Designing a nanobody against a DUF1090 domain-containing protein

Target, a DUF1090 domain-containing protein from Comamonadaceae: MKRDSSMTAFTRMLVATATALTFSSMAAAQQADPSECEQKRAGVTAEVEEAKAAGQTDRVRGLERALAEIKVSCTEPGQKAKRDRRVSQKEKDVTKRQHELEEAQRDGNADKIAKRQAKLKEAQDELAAARKK

Starting nanobody binder, numbered sequentially along its chain: QVQLVESGGGLVQAGGSLRLSCAASGSVSNIKQMGWYRQAPGKQRELVAAITSSGKIAYADSVKGRFTISRDNAKNTVYLQMNSLKPGDTAVYYCNLMKSGRGILETYWGQGTQVTVSS

The two are predicted to dock like this:
Amino acid sequence: MKRDSSMTAFTRMLVATATALTFSSMAAAQQADPSECEQKRAGVTAEVEEAKAAGQTDRVRGLERALAEIKVSCTEPGQKAKRDRRVSQKEKDVTKRQHELEEAQRDGNADKIAKRQAKLKEAQDELAAARKK
Amino acid sequence: QVQLVESGGGLVQAGGSLRLSCAASGSVSNIKQMGWYRQAPGKQRELVAAITSSGKIAYADSVKGRFTISRDNAKNTVYLQMNSLKPGDTAVYYCNLMKSGRGILETYWGQGTQVTVSS
């Protein structure tokens, strides 16, 4: 029995090519979003390299100073604390807008009700945005 | 989670009357306010009439004395009786419902019903 050299159609085992595409997909998945602090450092580092390439010595000095400050001041617990503070402020804003709407309803003022209903919606949207990340 | 169905719009001559209805269905607990907004072409949407769960009522100045909002609590339905209609009342009328849920005020809108007042 002749070995099916159609198995050498397994040069179509460039199915490995499909597997490699799968690895490419996994490699793309490994490019998951870096942390906020990593993004800040990477951004300023890229600007340093750009300024060096352009011979902009004063700009390089300023950017290197900014990078050093980021390395000291930007921490993941610190970024969480900033988000928590922002969420808390937005929660207070929503409560304020709710009270203002209730006041307009008690007064029976249609223009105020409409305006304060819109302001409450805006505050709720801002709160929802602040809660993401 | 709440659906609002408006009915009662249409074409009417100036001086005529129409009655709008808005029935709420779905998760209708904790309703705080129901009402009617309107929007004419090229204009901003405005609140026409509102009624709160405690029975407080508000009207736009342009409709006071001509329009009456009422509510049937058992049916979660709000009505707008529109009398002495003027061409300036021509607009799409939207039912609006606010309820509390999970510590926030949620707002729902109907699809709107056209009211056209011919001179």

All structures and binding effects here are computed, not measured.

1. Problem: Does the binder gain or lose affinity with Lys56 to Thr, Ala58 to Leu, Tyr59 to Gln and Leu105 to Ile? Solution: It is predicted to lose a great deal, with no reliable pose. In the starting design, binder Lys56 and Ala58 (CDR2) rest against target Arg106 and Gly108/Ala110 respectively, while Leu105 (CDR3) contacts target Leu120. No single mutation can be blamed. The start remains the template, the best design so far.

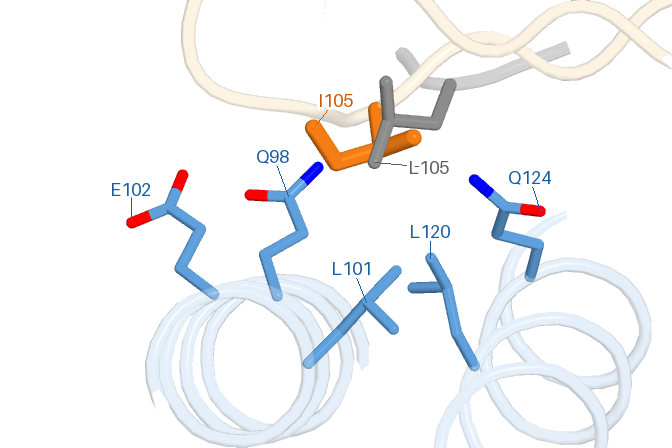
Binder Leu105 to Ile near target Leu120 and Gln124, with the old side chain gray, the new one orange and target residues blue. Dashes in these pictures mark polar contacts in a single prediction; a bond that most other predictions lack is treated as absent in the text.

2. Problem: What is the binding verdict on Gln33 to Arg, Lys56 to Arg, Tyr59 to Leu and Leu105 to Val? Solution: Unfavorable, with far weaker predicted binding and no dependable pose. Binder Gln33 (CDR1) hydrogen-bonds to target Gln105 in the template. A longer, charged arginine may not fit there, though the other mutations could equally be responsible.

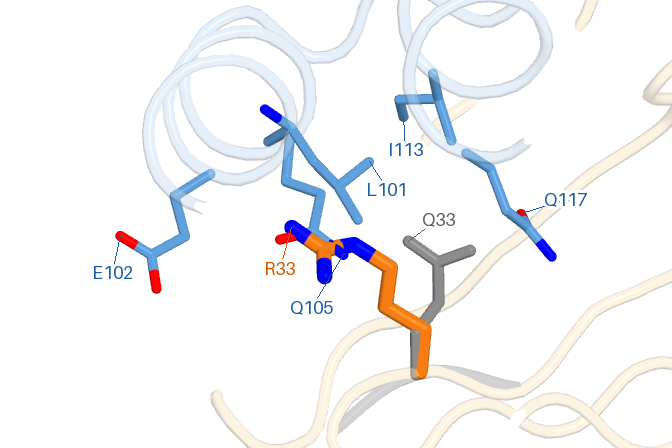
Gln33 to Arg, overlaid on the template pose, near target Gln105 and Gln117.

3. Problem: How do Asn96 to Glu, Gly103 to Phe, Ile104 to Val and Leu105 to Asn affect complex formation? Solution: It is predicted to be strongly disfavored. The pose changes, binder position 96 loses its hydrogen bond to target Gln117, and Asn105 bonds to the backbone of target Arg106. That new bond apparently cannot replace the original CDR3 contacts.

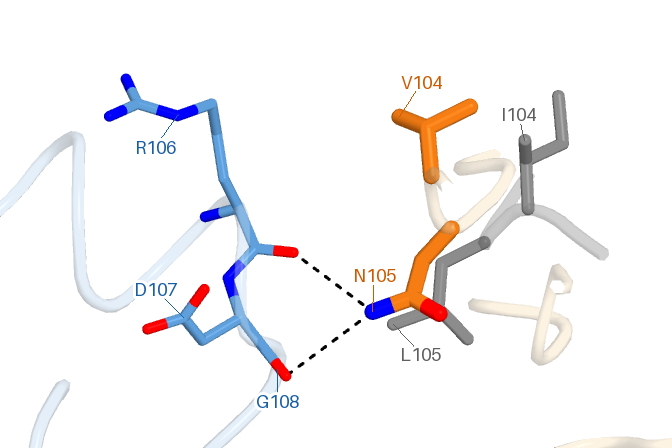
Leu105 to Asn and Ile104 to Val, with the old binder overlaid on the new pose, near target Arg106, Asp107 and Gly108.

4. Problem: Does affinity rise or fall with Tyr59 to Trp and Leu105 to Glu? Solution: Predicted affinity falls sharply, and the pose is uncertain. Binder Tyr59 only grazes target Ala110, whereas Leu105 lies against target Leu120 and makes a backbone hydrogen bond to target Gln124. A charge beside that leucine is plausibly costly, but this step does not isolate it.

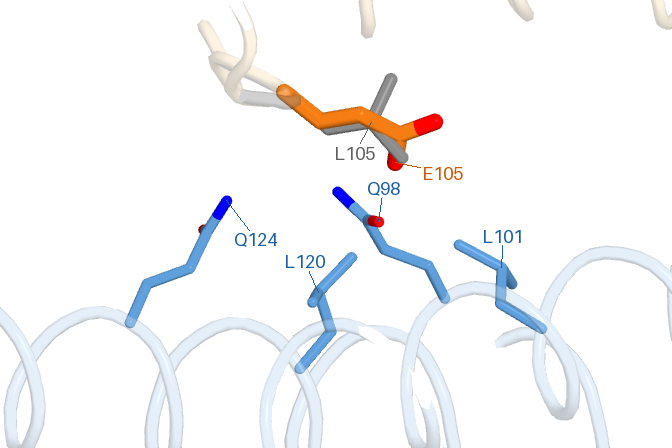
Leu105 to Glu, overlaid on the template pose, near target Leu101, Leu120 and Gln124.

5. Problem: What is the verdict on Gln33 to His, Lys56 to Ala, Tyr59 to Phe and Met98 to Arg? Solution: Unfavorable, as modelled binding is much weaker and no convincing pose emerges. Binder Met98 (CDR3) normally sits against target Leu101 and Gln117. Arginine would bring charge to a partly nonpolar site, one possible cause among several.

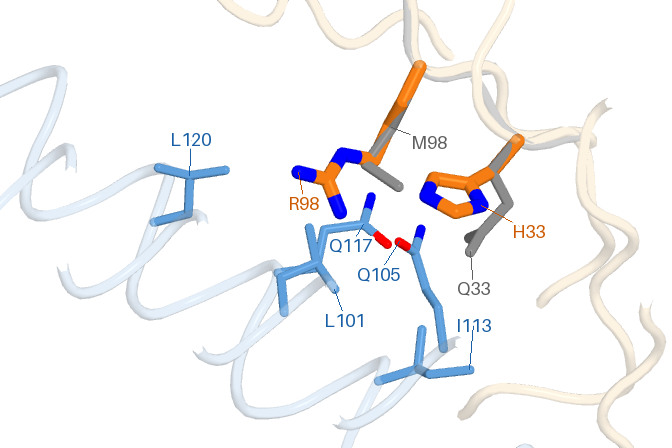
Met98 to Arg and Gln33 to His, overlaid on the template pose, near target Leu101, Gln105 and Gln117.

6. Problem: Predict the effect of Ile57 to Val on complex formation. Solution: It is expected to be essentially unaffected. Either side chain at this CDR2 position only brushes target Gly108, so trimming a methyl group probably matters little. The template stays.

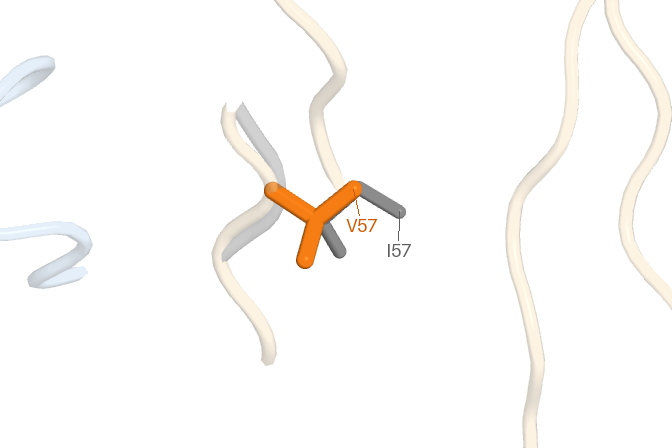
Ile57 to Val, with no target residue close enough to draw.

7. Problem: Does the Leu105 to Tyr variant gain or lose affinity? Solution: It gains predicted affinity and becomes the template. Tyrosine keeps the contacts with target Leu120 and Gln124, extends over target Gln98, Leu101 and Glu102, and hydrogen-bonds to Glu102. The binder backbone at Tyr105 and Gly103 now also bonds to target Gln98. A broad ring with a polar tip seems to suit this helical surface of leucines and polar neighbors.

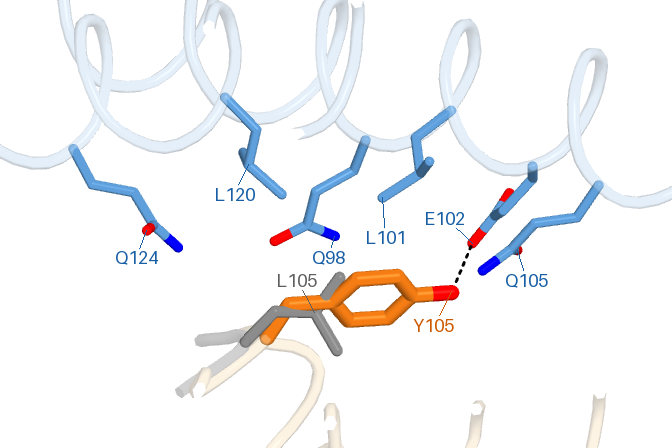
Leu105 to Tyr among target Gln98, Leu101, Glu102, Leu120 and Gln124.

8. Problem: What is the verdict on Thr52 to Phe, Lys56 to Arg, Gly103 to Ala and Tyr105 to Leu? Solution: Unfavorable, with far weaker computed binding and no trustworthy pose. Leucine gives up the ring's reach but supported a pose originally, so other mutations probably contribute. Phenylalanine might crowd target Gln105, which binder Thr52 touches, and alanine might disturb the backbone bond from binder Gly103 to target Gln98.

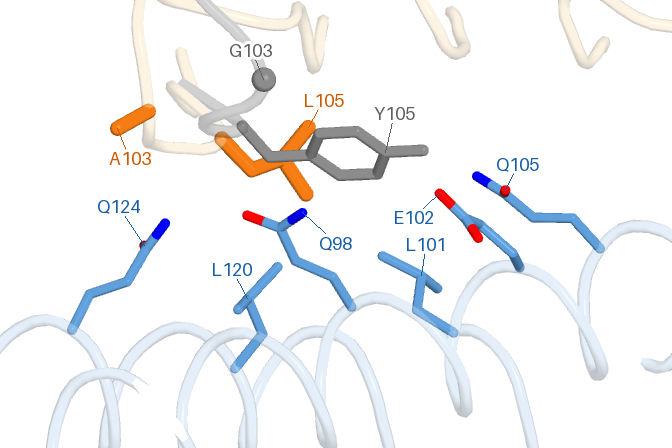
Tyr105 to Leu and Gly103 to Ala, overlaid on the template pose, near target Gln98, Leu101 and Leu120.

9. Problem: How does Tyr105 to Asn affect complex formation? Solution: It is predicted to be disfavored. The binder adopts another pose, in which Asn105 makes no lasting contact. A short polar side chain presumably cannot cover target Leu101 and Leu120 as the ring does.

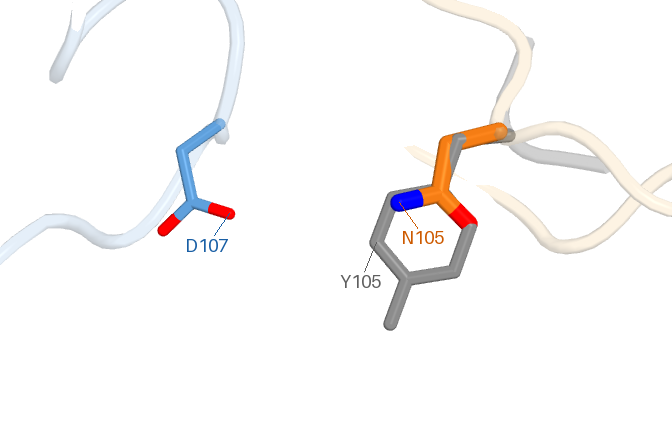
Tyr105 to Asn, with the old binder overlaid on the new pose, near target Asp107.

10. Problem: Is affinity gained or lost with Ala58 to Gly, Met98 to Leu, Ile104 to Gln and Tyr105 to Ser? Solution: Much is predicted to be lost, and no pose is reliable. Step 9 makes removal of the ring the leading suspect, although glycine also takes away binder Ala58's methyl group beside target Gly108 and Ala110.

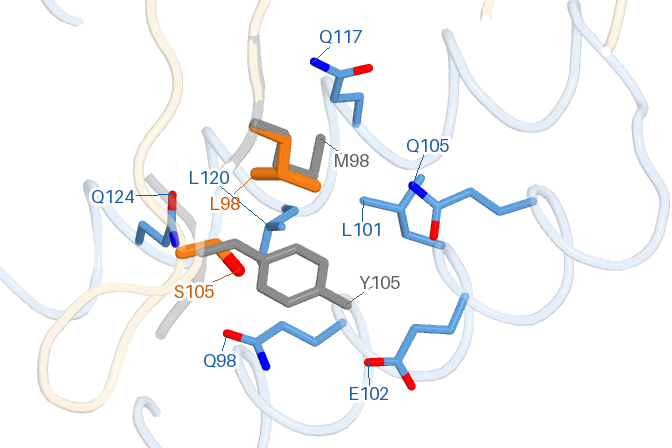
Tyr105 to Ser and Met98 to Leu, overlaid on the template pose, near target Leu101, Gln117 and Leu120.

11. Problem: What is the verdict on Ile104 to Leu and Thr107 to Ile? Solution: Favorable, with stronger predicted binding, and both CDR3 mutations enter the template. Binder Ile107 settles against target Gln117, which threonine only skimmed, while Leu104 stays peripheral. Binder Tyr105 shifts its hydrogen bond from target Glu102 to Gln105, and binder Thr52 loses its packing against that glutamine. The added nonpolar contact may explain the gain, but neither mutation is tested alone.

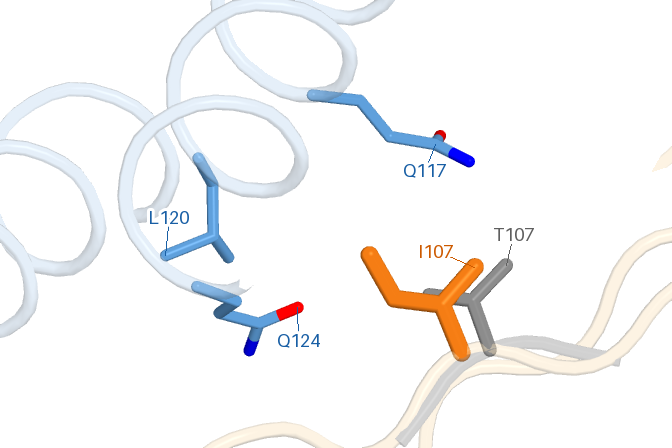
Thr107 to Ile near target Gln117, Leu120 and Gln124.

12. Problem: Predict the effect of Tyr105 to Gly on complex formation. Solution: It is expected to be strongly disfavored, with no credible pose. Glycine removes the ring lying across target Gln98, Leu101, Gln105 and Leu120 and may loosen the loop. The backbone hydrogen bonds alone seem insufficient to anchor it.

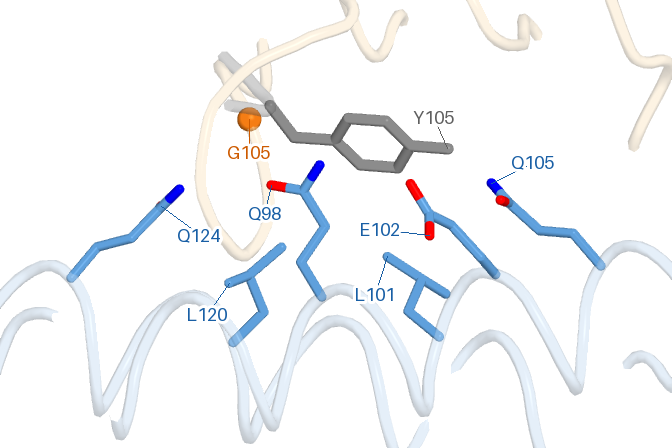
Tyr105 to Gly, overlaid on the template pose, near target Leu101, Gln105 and Leu120.

13. Problem: Does the Asn96 to His variant gain or lose affinity? Solution: It loses predicted affinity. Binder Asn96 hydrogen-bonds to target Gln117, whereas histidine hardly reaches it. Binder Gln33 picks up a bond to Gln117, but packing is lost between binder Tyr37 and Gln117 and between binder Lys56 and target Gly108. The compact amide likely fits this polar site better.

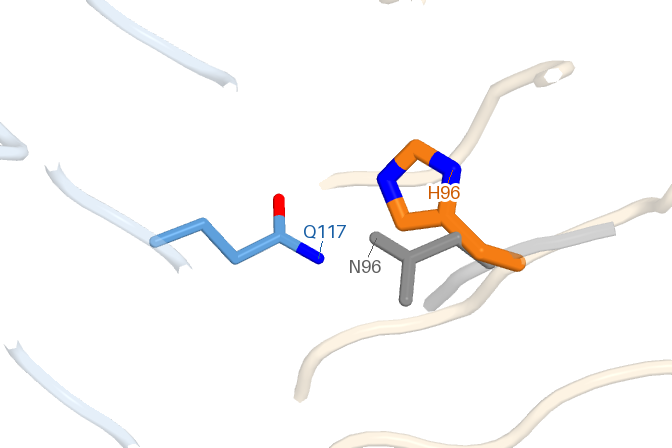
Asn96 to His beside target Gln117.

14. Problem: What is the verdict on Ala58 to Ser? Solution: Indifferent, with no real change in predicted binding, so the template keeps alanine. Serine preserves the packing against target Gly108 and Ala110 and adds a hydrogen bond to the Gly108 backbone. That bond may merely repay the cost of removing water from the hydroxyl.

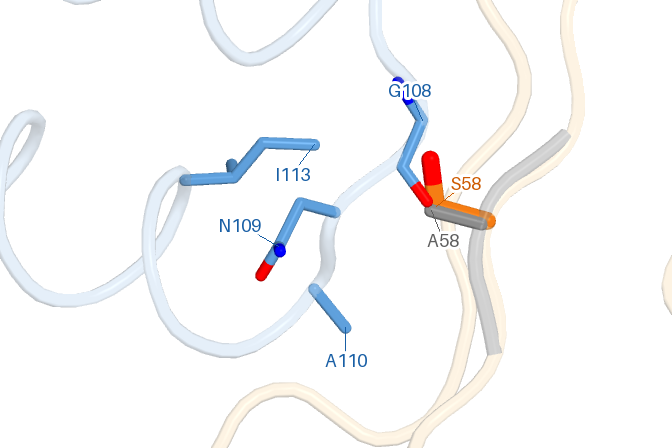
Ala58 to Ser near target Gly108, Asn109 and Ala110.

15. Problem: How do Ile57 to Leu, Met98 to Leu, Gly101 to Val and Leu104 to Tyr affect complex formation? Solution: It is predicted to be favored, and all four join the template. The contacts do not explain why. Binder Leu57 and Tyr104 remain marginal, Val101 has no steady partner, and Leu98 touches target Leu101 and Gln117 more lightly than methionine did.

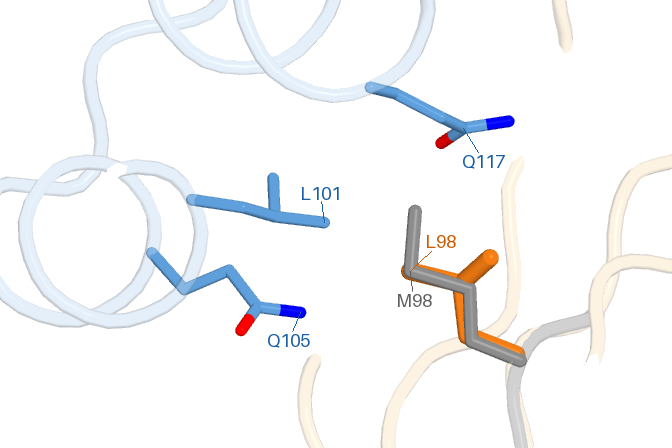
Met98 to Leu near target Leu101, Gln105 and Gln117.

16. Problem: Does affinity rise or fall with Lys56 to Asp, Tyr105 to Thr, Glu106 to Gln and Ile107 to Trp? Solution: It falls steeply in the prediction, and the pose changes. Binder position 107 leaves target Gln117 and Lys121 for Gly108, Asp56 has no steady contact, and Thr105 only grazes target Asp107. Losing the tyrosine probably contributes, as steps 9 and 12 suggest.

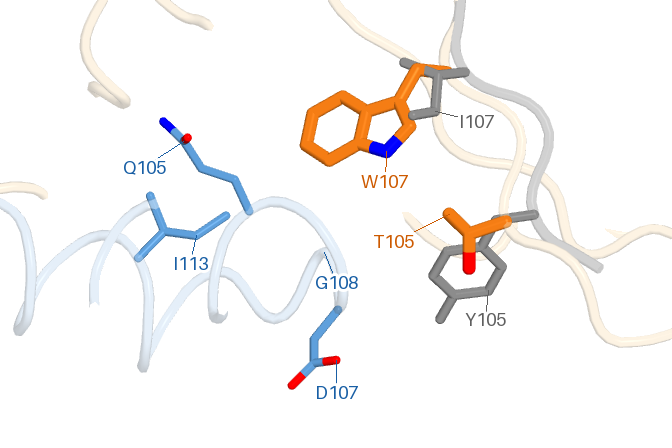
Tyr105 to Thr and Ile107 to Trp, with the old binder overlaid on the new pose, near target Asp107, Gly108 and Ile113.

The best design comes from step 15, with a confidently modelled interface and far better predicted binding than the start. It carries Leu57, Leu98, Val101, Tyr104, Tyr105 and Ile107.

Final sequence: QVQLVESGGGLVQAGGSLRLSCAASGSVSNIKQMGWYRQAPGKQRELVAAITSSGKLAYADSVKGRFTISRDNAKNTVYLQMNSLKPGDTAVYYCNLLKSVRGYYEIYWGQGTQVTVSS

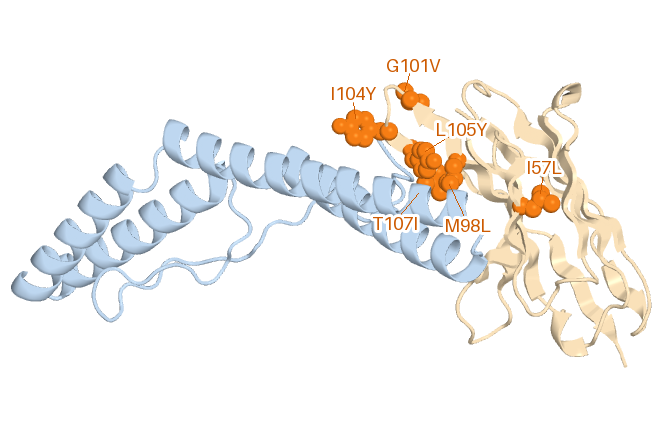
The final complex, with the target pale blue, the binder pale orange and side chains that differ from the start as orange spheres.

Against this target, the predictions favor a binder that covers two helices and the loop between them. The clearest preference is for tyrosine at binder position 105, spanning target Leu101 and Leu120 and hydrogen-bonding to target Gln105, with backbone bonds to target Gln98 and Gln124. Small replacements there fare poorly.

Target Gln117 is best served by the amide of binder Asn96, not histidine, alongside framework Tyr37 and nonpolar Ile107, which also reaches target Lys121. Binder Gln33 offers a polar partner to target Gln105, and Gly103 a backbone bond to target Gln98. Around the target's loop, binder Lys56 meets Gly108, the unvaried framework Leu47 covers Ala110 and Ile113, and position 58 accepts a small alanine or serine. New charges at binder positions 33, 96, 98 and 105 appear only in poorly scoring combinations, so they warrant caution, though none is tested alone.